Student: What is the target, and where is the site?

Tutor: It is ClpS, an actinomycete Clp protease adapter. The site spans helices and neighbouring loops. All structures and outcomes here are computed, not measured.

Student: The target sequence is: MSESSMPSPAESPVEAPTSGWQTVVHNDPVNLMTYVQWVFESYFGMDPGTAFKKMMQVHHNGRAVVSAGQREQMEKDAQALHAYGLWATIEEEAR

The starting antibody Fv is: VH: QVQLVQSGAEVKKPGASVKVSCKAFGYEFTRSLIHWVRQAPGQGLEWVGWINIQFGVTNYAQKFQGRVTMTRDTSISTAYMELSRLRSDDTAVYYCARSTGFWDYFDIWGQGTMVTVSS VL: DIQMTQSPSSVSASVGDRVTIACRASESVYELFNWYQQRPGKAPQLLIYAGDFLGSGVPSRFSGSGSGTDFTLTINSLQPEDFATYYCQQYYLKQMTFGGGTKLEIK

This is the structural model for those sequences.
Amino acid sequence: MSESSMPSPAESPVEAPTSGWQTVVHNDPVNLMTYVQWVFESYFGMDPGTAFKKMMQVHHNGRAVVSAGQREQMEKDAQALHAYGLWATIEEEAR
Amino acid sequence: QVQLVQSGAEVKKPGASVKVSCKAFGYEFTRSLIHWVRQAPGQGLEWVGWINIQFGVTNYAQKFQGRVTMTRDTSISTAYMELSRLRSDDTAVYYCARSTGFWDYFDIWGQGTMVTVSS
Amino acid sequence: DIQMTQSPSSVSASVGDRVTIACRASESVYELFNWYQQRPGKAPQLLIYAGDFLGSGVPSRFSGSGSGTDFTLTINSLQPEDFATYYCQQYYLKQMTFGGGTKLEIK
Repeated sequence: MSESSMPSPAESPVEAPTSGWQTVVHNDPVNLMTYVQWVFESYFGMDPGTAFKKMMQVHHNGRAVVSAGQREQMEKDAQALHAYGLWATIEEEAR
Repeated sequence: QVQLVQSGAEVKKPGASVKVSCKAFGYEFTRSLIHWVRQAPGQGLEWVGWINIQFGVTNYAQKFQGRVTMTRDTSISTAYMELSRLRSDDTAVYYCARSTGFWDYFDIWGQGTMVTVSS
Repeated sequence: DIQMTQSPSSVSASVGDRVTIACRASESVYELFNWYQQRPGKAPQLLIYAGDFLGSGVPSRFSGSGSGTDFTLTINSLQPEDFATYYCQQYYLKQMTFGGGTKLEIK
């Protein structure tokens, strides 16, 4: 594992769904709140308030949706989050 | 017993660099952030930055961006802070502190390392 | 950046007194707010985290209150070991900041 570079910031903004897929971050007992917030701000460009609320959802609800869009982009987001050490999955939006 | 033990005092000239070490004992070093906080003589606390030990990701105070580098060596449970292009106003005690758990508070602090920058 | 303004900058008090120290953030930091105690010549130690939770081993005479922008640290029935400098800290933003400190001195 290399610490020489981190994934580029997300190409998709956190917005209303447009194609039916989403990326979900799951609570991991070893994740630190400051680090999780930093990842959300740095990768997704979330403002501090949004990052805080998403982090609190992960902590209290066990999961939070952090991006939505086309499947291929959600796979890229999940892979980027794994590189930051977060537990992330993708799933189709409920209908 | 959980503790952080720092390297000894340093005296440097302006323009030099200093590298302070912080060795961790008694806990899972890789599951923590190590913060660096400095305190100039007679002054308050100033946050310098943190490093995520597991992933090596860093976040620096804007004031130090471009002059500070934080690293770690997990094989010897040691974090490092290097500050370059030193000035006289970098004279301070430099503390390392860990944060752990969900709430990020600095529960264990090193004893501090005095860095003196003088001509 | 969020500025943390502590008041007062110093307080003189006697053993047994009740003391209140204030800290104001320039914008809301929610509950992402801690208090530290620093005795002369020593490293700081955690007192209060997340606005109002006591750190491990901290005596119950210490309490924190507030959220958002206005926070207080209260010490009920001062003891000799409580004469120290107290710092507030926010960690809501990536750029963490400390207050300027409040020195509590024996009267």

Tutor: Numbering runs sequentially along each chain. Residues without a VH or VL label belong to ClpS.

Student: What happens to binding with VH Leu33Phe, Phe102Gln and Trp103Tyr, plus VL Tyr92Arg? The old residues touch Leu32, Met55, Met33 and Phe52, respectively.

Tutor: It likely goes up, making this the working design. VH Phe33 meets Tyr35, VH Tyr103 meets His59, and VL Arg92 retains Phe52. VH Gln102 trades hydrophobic packing for hydrogen bonds to Asn27 and His59, perhaps suiting this polar edge, though no edit earns credit alone.

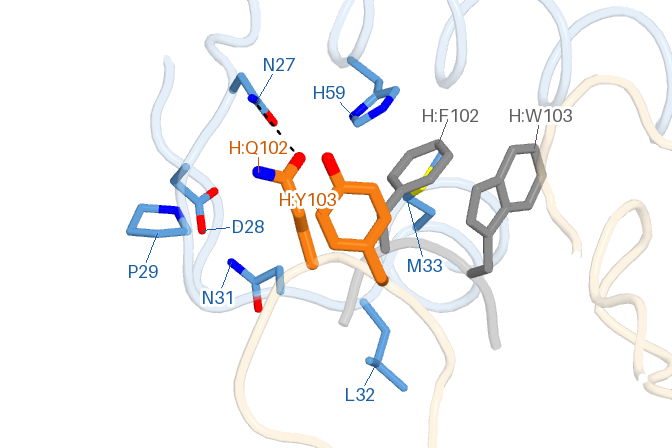
VH Phe102Gln and Trp103Tyr near Asn27 and His59, with old side chains gray, new ones orange and target residues blue. Dashes in these pictures mark polar contacts in a single prediction; the text counts only contacts that most of the models share.

Student: Should I expect VH Phe55Tyr and Asp104Thr to change binding? The phenylalanine touches Tyr84; the aspartate hydrogen-bonds to the Met33 and Thr34 backbone.

Tutor: Expect a change, much for the worse. No reliable pose emerges. Threonine may be unable to replace the carboxylate's backbone bonds.

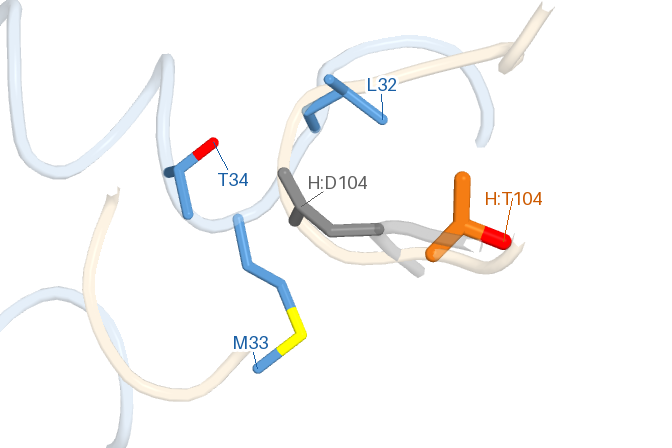
VH Asp104Thr, overlaid on the earlier pose, near Met33 and Thr34.

Student: Stronger or weaker with VH Asn52Arg plus VL Tyr91Ser and Lys94Leu? The originals contact Tyr35, Thr34 and Glu41, respectively.

Tutor: Far weaker, as modelled. VH Arg52 gains a hydrogen bond to Asn31, but VL Ser91 only grazes Thr34 and VL Leu94 loses the Glu41 salt bridge. Those losses probably dominate.

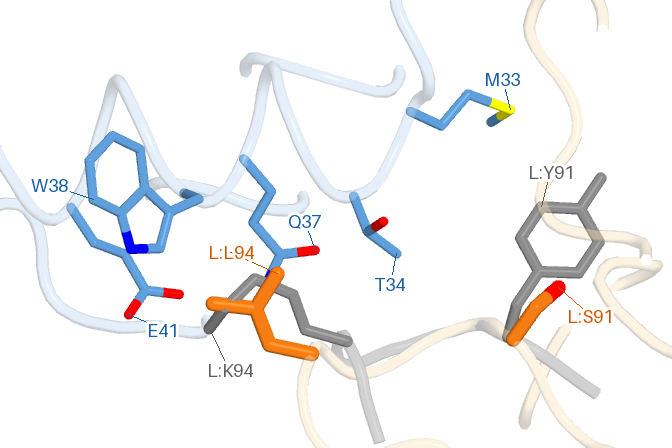
VL Lys94Leu and Tyr91Ser near Thr34 and Glu41.

Student: Tighter or looser with VH Asp104Ser plus VL Tyr91Phe and Lys94Pro? All three originals touch Thr34.

Tutor: Much looser, by prediction. VH Ser104 still bonds to Thr34, but the aspartate's backbone bonds and the lysine's salt bridge vanish, plausibly removing two anchors.

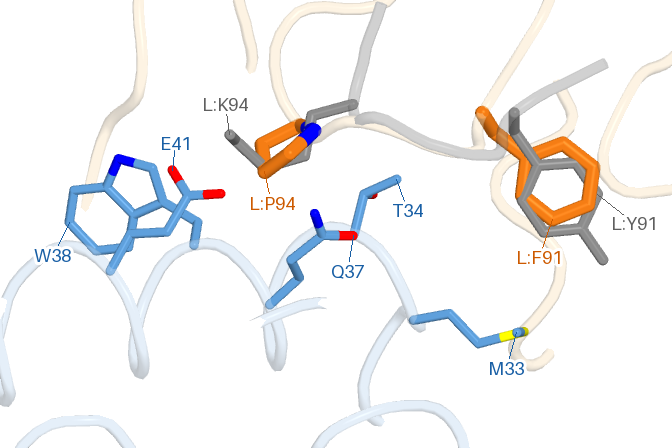
VL Lys94Pro and Tyr91Phe near Thr34 and Trp38.

Student: Verdict on VH Asn52Arg, Phe55Asn and Val57Ile? The asparagine and valine touch Tyr35, the phenylalanine Tyr84.

Tutor: Predicted beneficial; this becomes the working design. VH Arg52 hydrogen-bonds to Asn31 and Tyr84's backbone, VH Asn55 bonds to Tyr35, and VH Ile57 rests against Tyr35, Trp38 and Tyr84. This aromatic patch seems to welcome packing bordered by polar bonds.

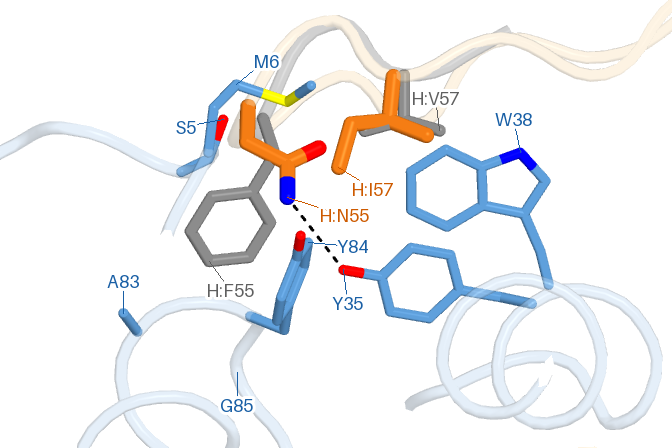
VH Val57Ile and Phe55Asn near Tyr35, Trp38 and Tyr84.

Student: What happens with VH Ser99Arg and VL Glu31Asp? The serine touches Leu32; the glutamate hydrogen-bonds to His60.

Tutor: Binding likely drops sharply. Without a dependable pose, crowding by arginine and aspartate's shorter reach remain guesses.

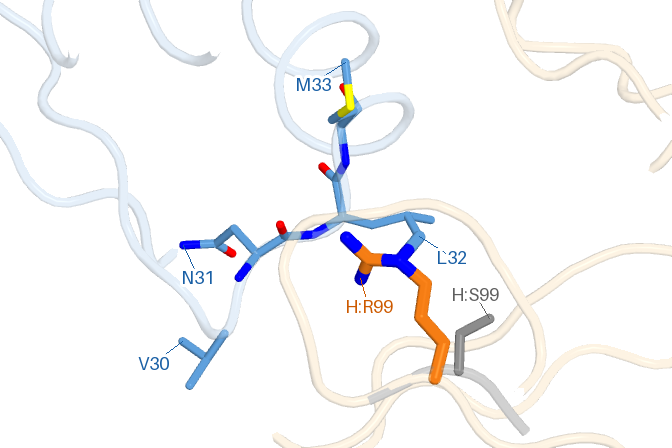
VH Ser99Arg near Asn31 and Leu32.

Student: Would VH Arg52Leu, Asn55Phe and Gln102Val, plus VL Leu32Val, leave binding intact? The VH originals bond to Asn31, Tyr35 and Asn27, respectively; the leucine touches Met33.

Tutor: Expect it to worsen greatly. VL Val32 keeps its partners, but the VH replacements offer only packing where side-chain hydrogen bonds stood, probably a poor exchange.

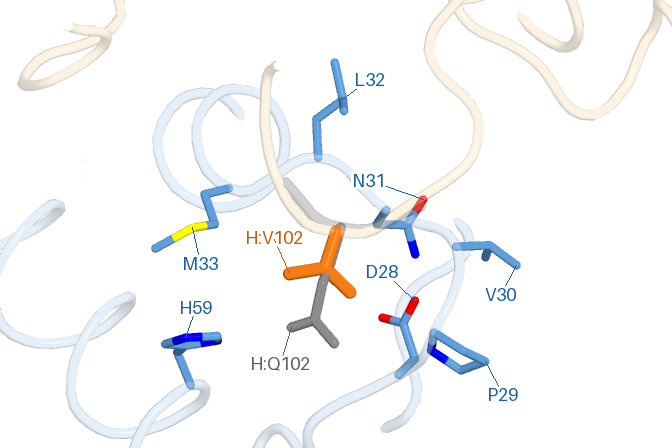
VH Gln102Val near Pro29 and Met33.

Student: Stronger or weaker with VH Trp50Pro and Gly101Asp, plus VL Leu93Asn? The tryptophan covers Leu32, Thr34 and Tyr35, the glycine skims the Pro29 loop, and the leucine touches Phe52.

Tutor: Predicted far weaker, with no trustworthy pose. Proline cannot supply tryptophan's broad surface or hydrogen bond to Thr34, which may contribute.

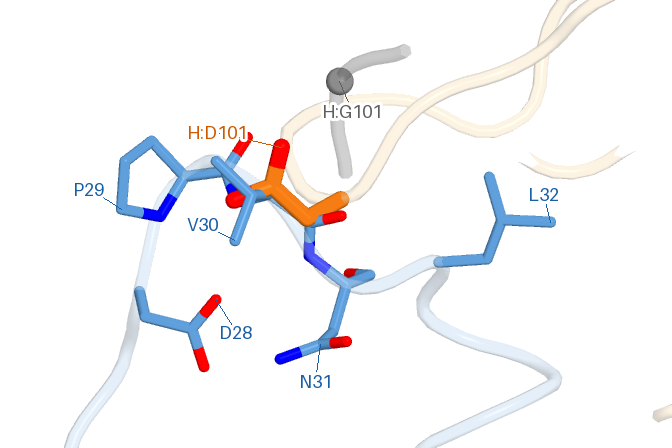
VH Gly101Asp, overlaid on the earlier pose, near Pro29 and Val30.

Student: Tighter or looser with VH Gln102Arg and VL Phe53Lys? The glutamine bonds to Asn27 and His59; the phenylalanine has no lasting contact.

Tutor: Tighter, as modelled, so both enter the working design. VH Arg102 loses the His59 bond but both bonds to and lies against Asn27, while VH Tyr103 adds Met33. That packing may help, though VL Lys53, still out of contact, could contribute indirectly.

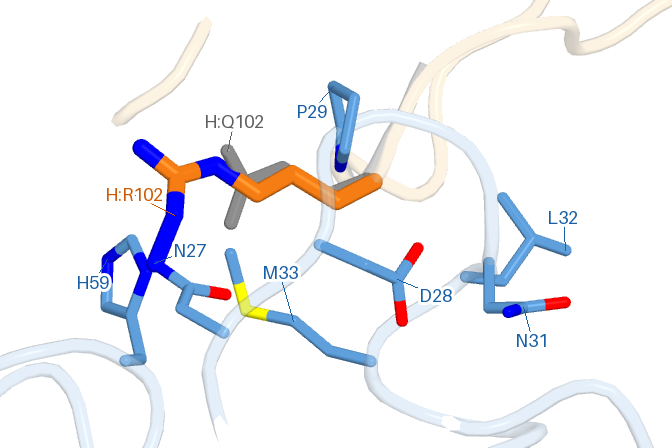
VH Gln102Arg near Asn27 and His59.

Student: Verdict on VH Phe33Thr and Arg52Tyr, plus VL Tyr30Asp and Tyr91Val? The VH originals contact Asn31 and Tyr35; the tyrosines touch Met56 and Thr34, respectively.

Tutor: Predicted strongly detrimental. VH Tyr52 keeps Asn31 but loses Tyr84. The three smaller replacements all shed packing, apparently outweighing new polar contacts elsewhere.

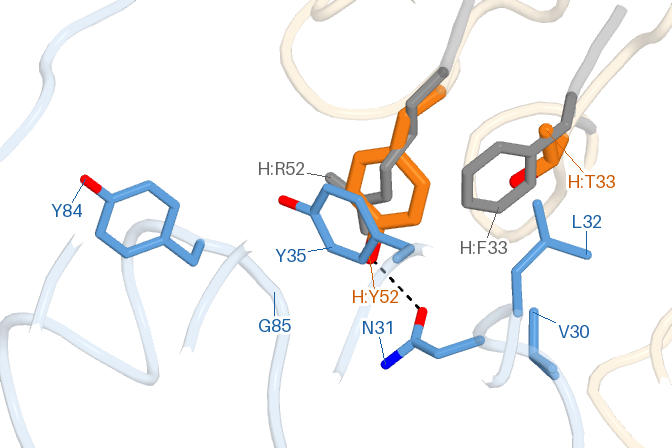
VH Arg52Tyr and Phe33Thr near Asn31 and Tyr35.

Student: What happens with VL Leu32Met and Tyr91Leu? The leucine touches Met33, Phe52 and Met56, the tyrosine Thr34.

Tutor: Binding likely falls steeply. VL Met32 swaps Met56 for Met55, VL Leu91 hardly reaches Thr34, and VH Trp50 loses packing. Shape seems to matter beyond hydrophobicity.

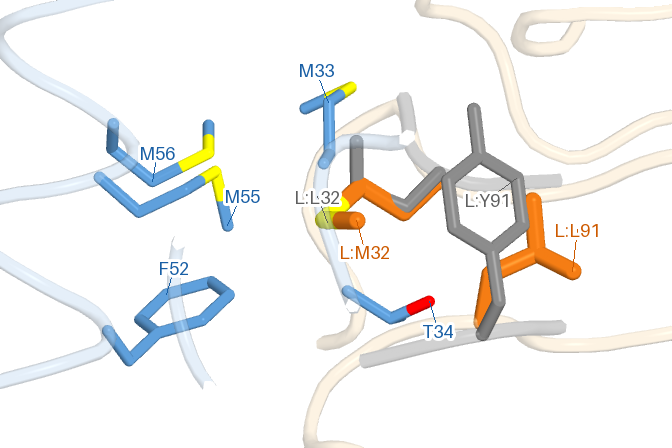
VL Leu32Met and Tyr91Leu near Met33, Thr34 and Phe52.

Student: Should VH Arg52Leu and Gly101Met change binding? The arginine bonds to Asn31 and Tyr84; the glycine brushes Pro29.

Tutor: Yes, a large loss is expected. VH Leu52 keeps only Tyr35, and VH Met101 gains no firm contact. The missing hydrogen bonds or glycine's lost flexibility could be responsible.

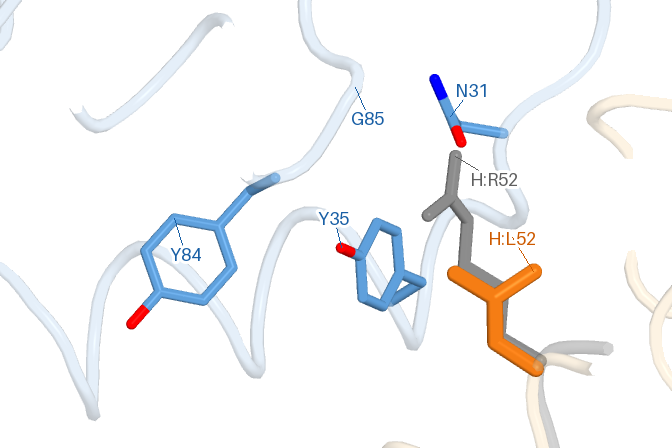
VH Arg52Leu near Asn31, Tyr35 and Tyr84.

Student: Stronger or weaker with VH Thr100Ile and Arg102Pro? The threonine grazes Val30; the arginine holds Asn27 and pairs backbones with Met33.

Tutor: Much weaker, by prediction, and the pose is uncertain. Proline lacks an amide hydrogen and restricts the loop, possibly disrupting that pairing.

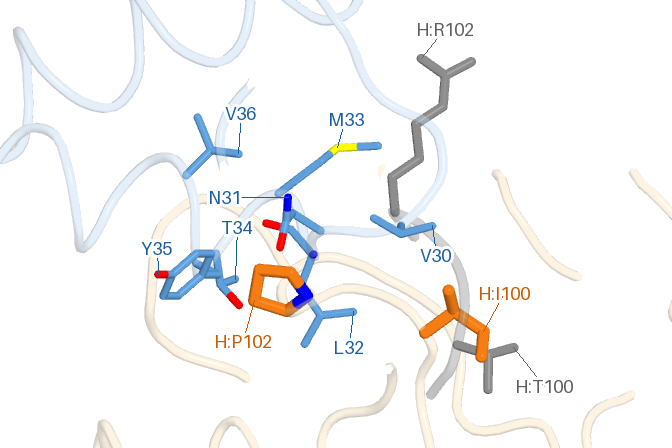
VH Arg102Pro and Thr100Ile, overlaid on the earlier pose, near Val30 and Met33.

Student: Tighter or looser with VH Thr100Tyr and Asp104Ala, plus VL Leu93Val and Lys94Arg? The originals lie by Val30, Thr34, Phe52 and Glu41, respectively.

Tutor: Predicted looser. VL Arg94 preserves the salt bridge, but VH Tyr100 finds no partner, VL Val93 leaves Phe52, and VH Ala104 forfeits the aspartate's bonds. Those losses probably explain the decline.

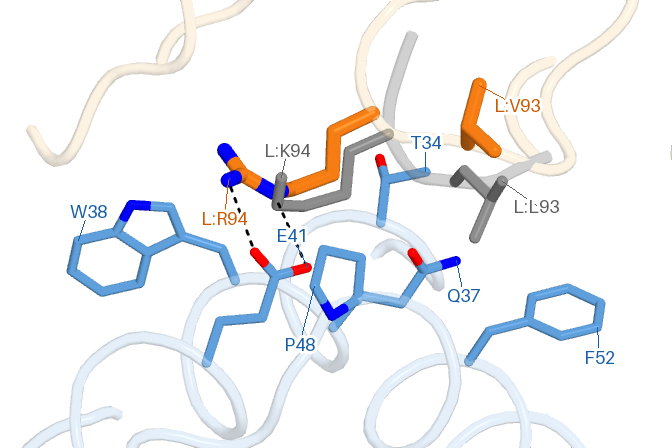
VL Lys94Arg and Leu93Val near Glu41 and Phe52.

Student: Verdict on VH Ser99Arg and Tyr103His? The serine touches Leu32, the tyrosine Met33 and His59.

Tutor: Highly detrimental, as modelled. VH Arg99 bonds to the backbone from Pro29 to Asn31, but VH His103 scarcely reaches either partner, and packing on Thr34 and Phe52 thins. The new bonds apparently cannot compensate.

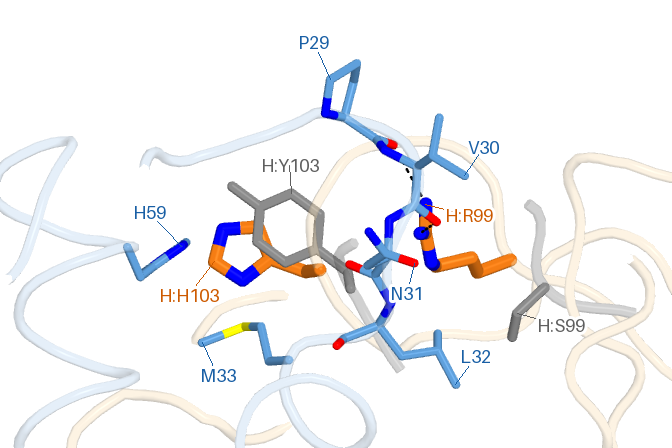
VH Ser99Arg and Tyr103His near Val30, Met33 and His59.

Student: Which design is best overall?

Tutor: The working design with VH Leu33Phe, Asn52Arg, Phe55Asn, Val57Ile, Phe102Arg and Trp103Tyr, plus VL Phe53Lys and Tyr92Arg, is predicted to bind far better than the start. Its sequence is: VH: QVQLVQSGAEVKKPGASVKVSCKAFGYEFTRSFIHWVRQAPGQGLEWVGWIRIQNGITNYAQKFQGRVTMTRDTSISTAYMELSRLRSDDTAVYYCARSTGRYDYFDIWGQGTMVTVSS VL: DIQMTQSPSSVSASVGDRVTIACRASESVYELFNWYQQRPGKAPQLLIYAGDKLGSGVPSRFSGSGSGTDFTLTINSLQPEDFATYYCQQYRLKQMTFGGGTKLEIK

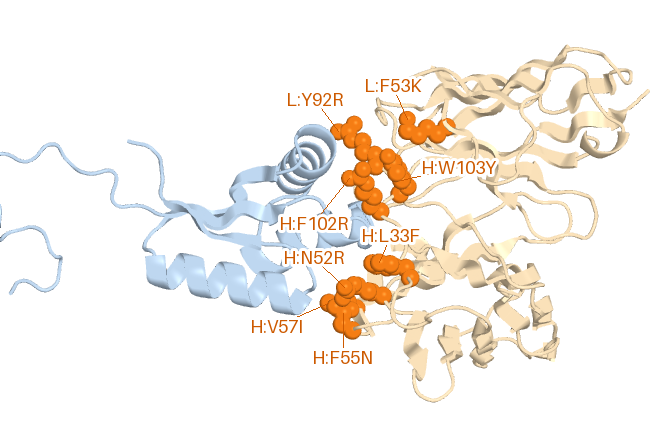
The final complex, with ClpS pale blue, the binder pale orange and changed side chains as orange spheres.

Student: What does this target want from a binder?

Tutor: The predictions favor close packing around Leu32 through Tyr35, using aromatics at VH 33, 50 and 103 and VL 91. They favor isoleucine at VH 57 against Trp38, and leucines at VL 32 and 93 against Phe52.

They also favor well-placed polar groups: VH Asp104 at the Met33 and Thr34 backbone, VH Arg52 at Asn31, VH Asn55 at Tyr35, VH Arg102 at Asn27, and a positive charge at VL 94 facing Glu41.

They disfavor prolines at contact positions, bulk at VH 99 through 101, shrinking VL Tyr91, and replacing polar anchors with hydrophobic side chains. Because the edits come in groups, each individual preference remains an inference.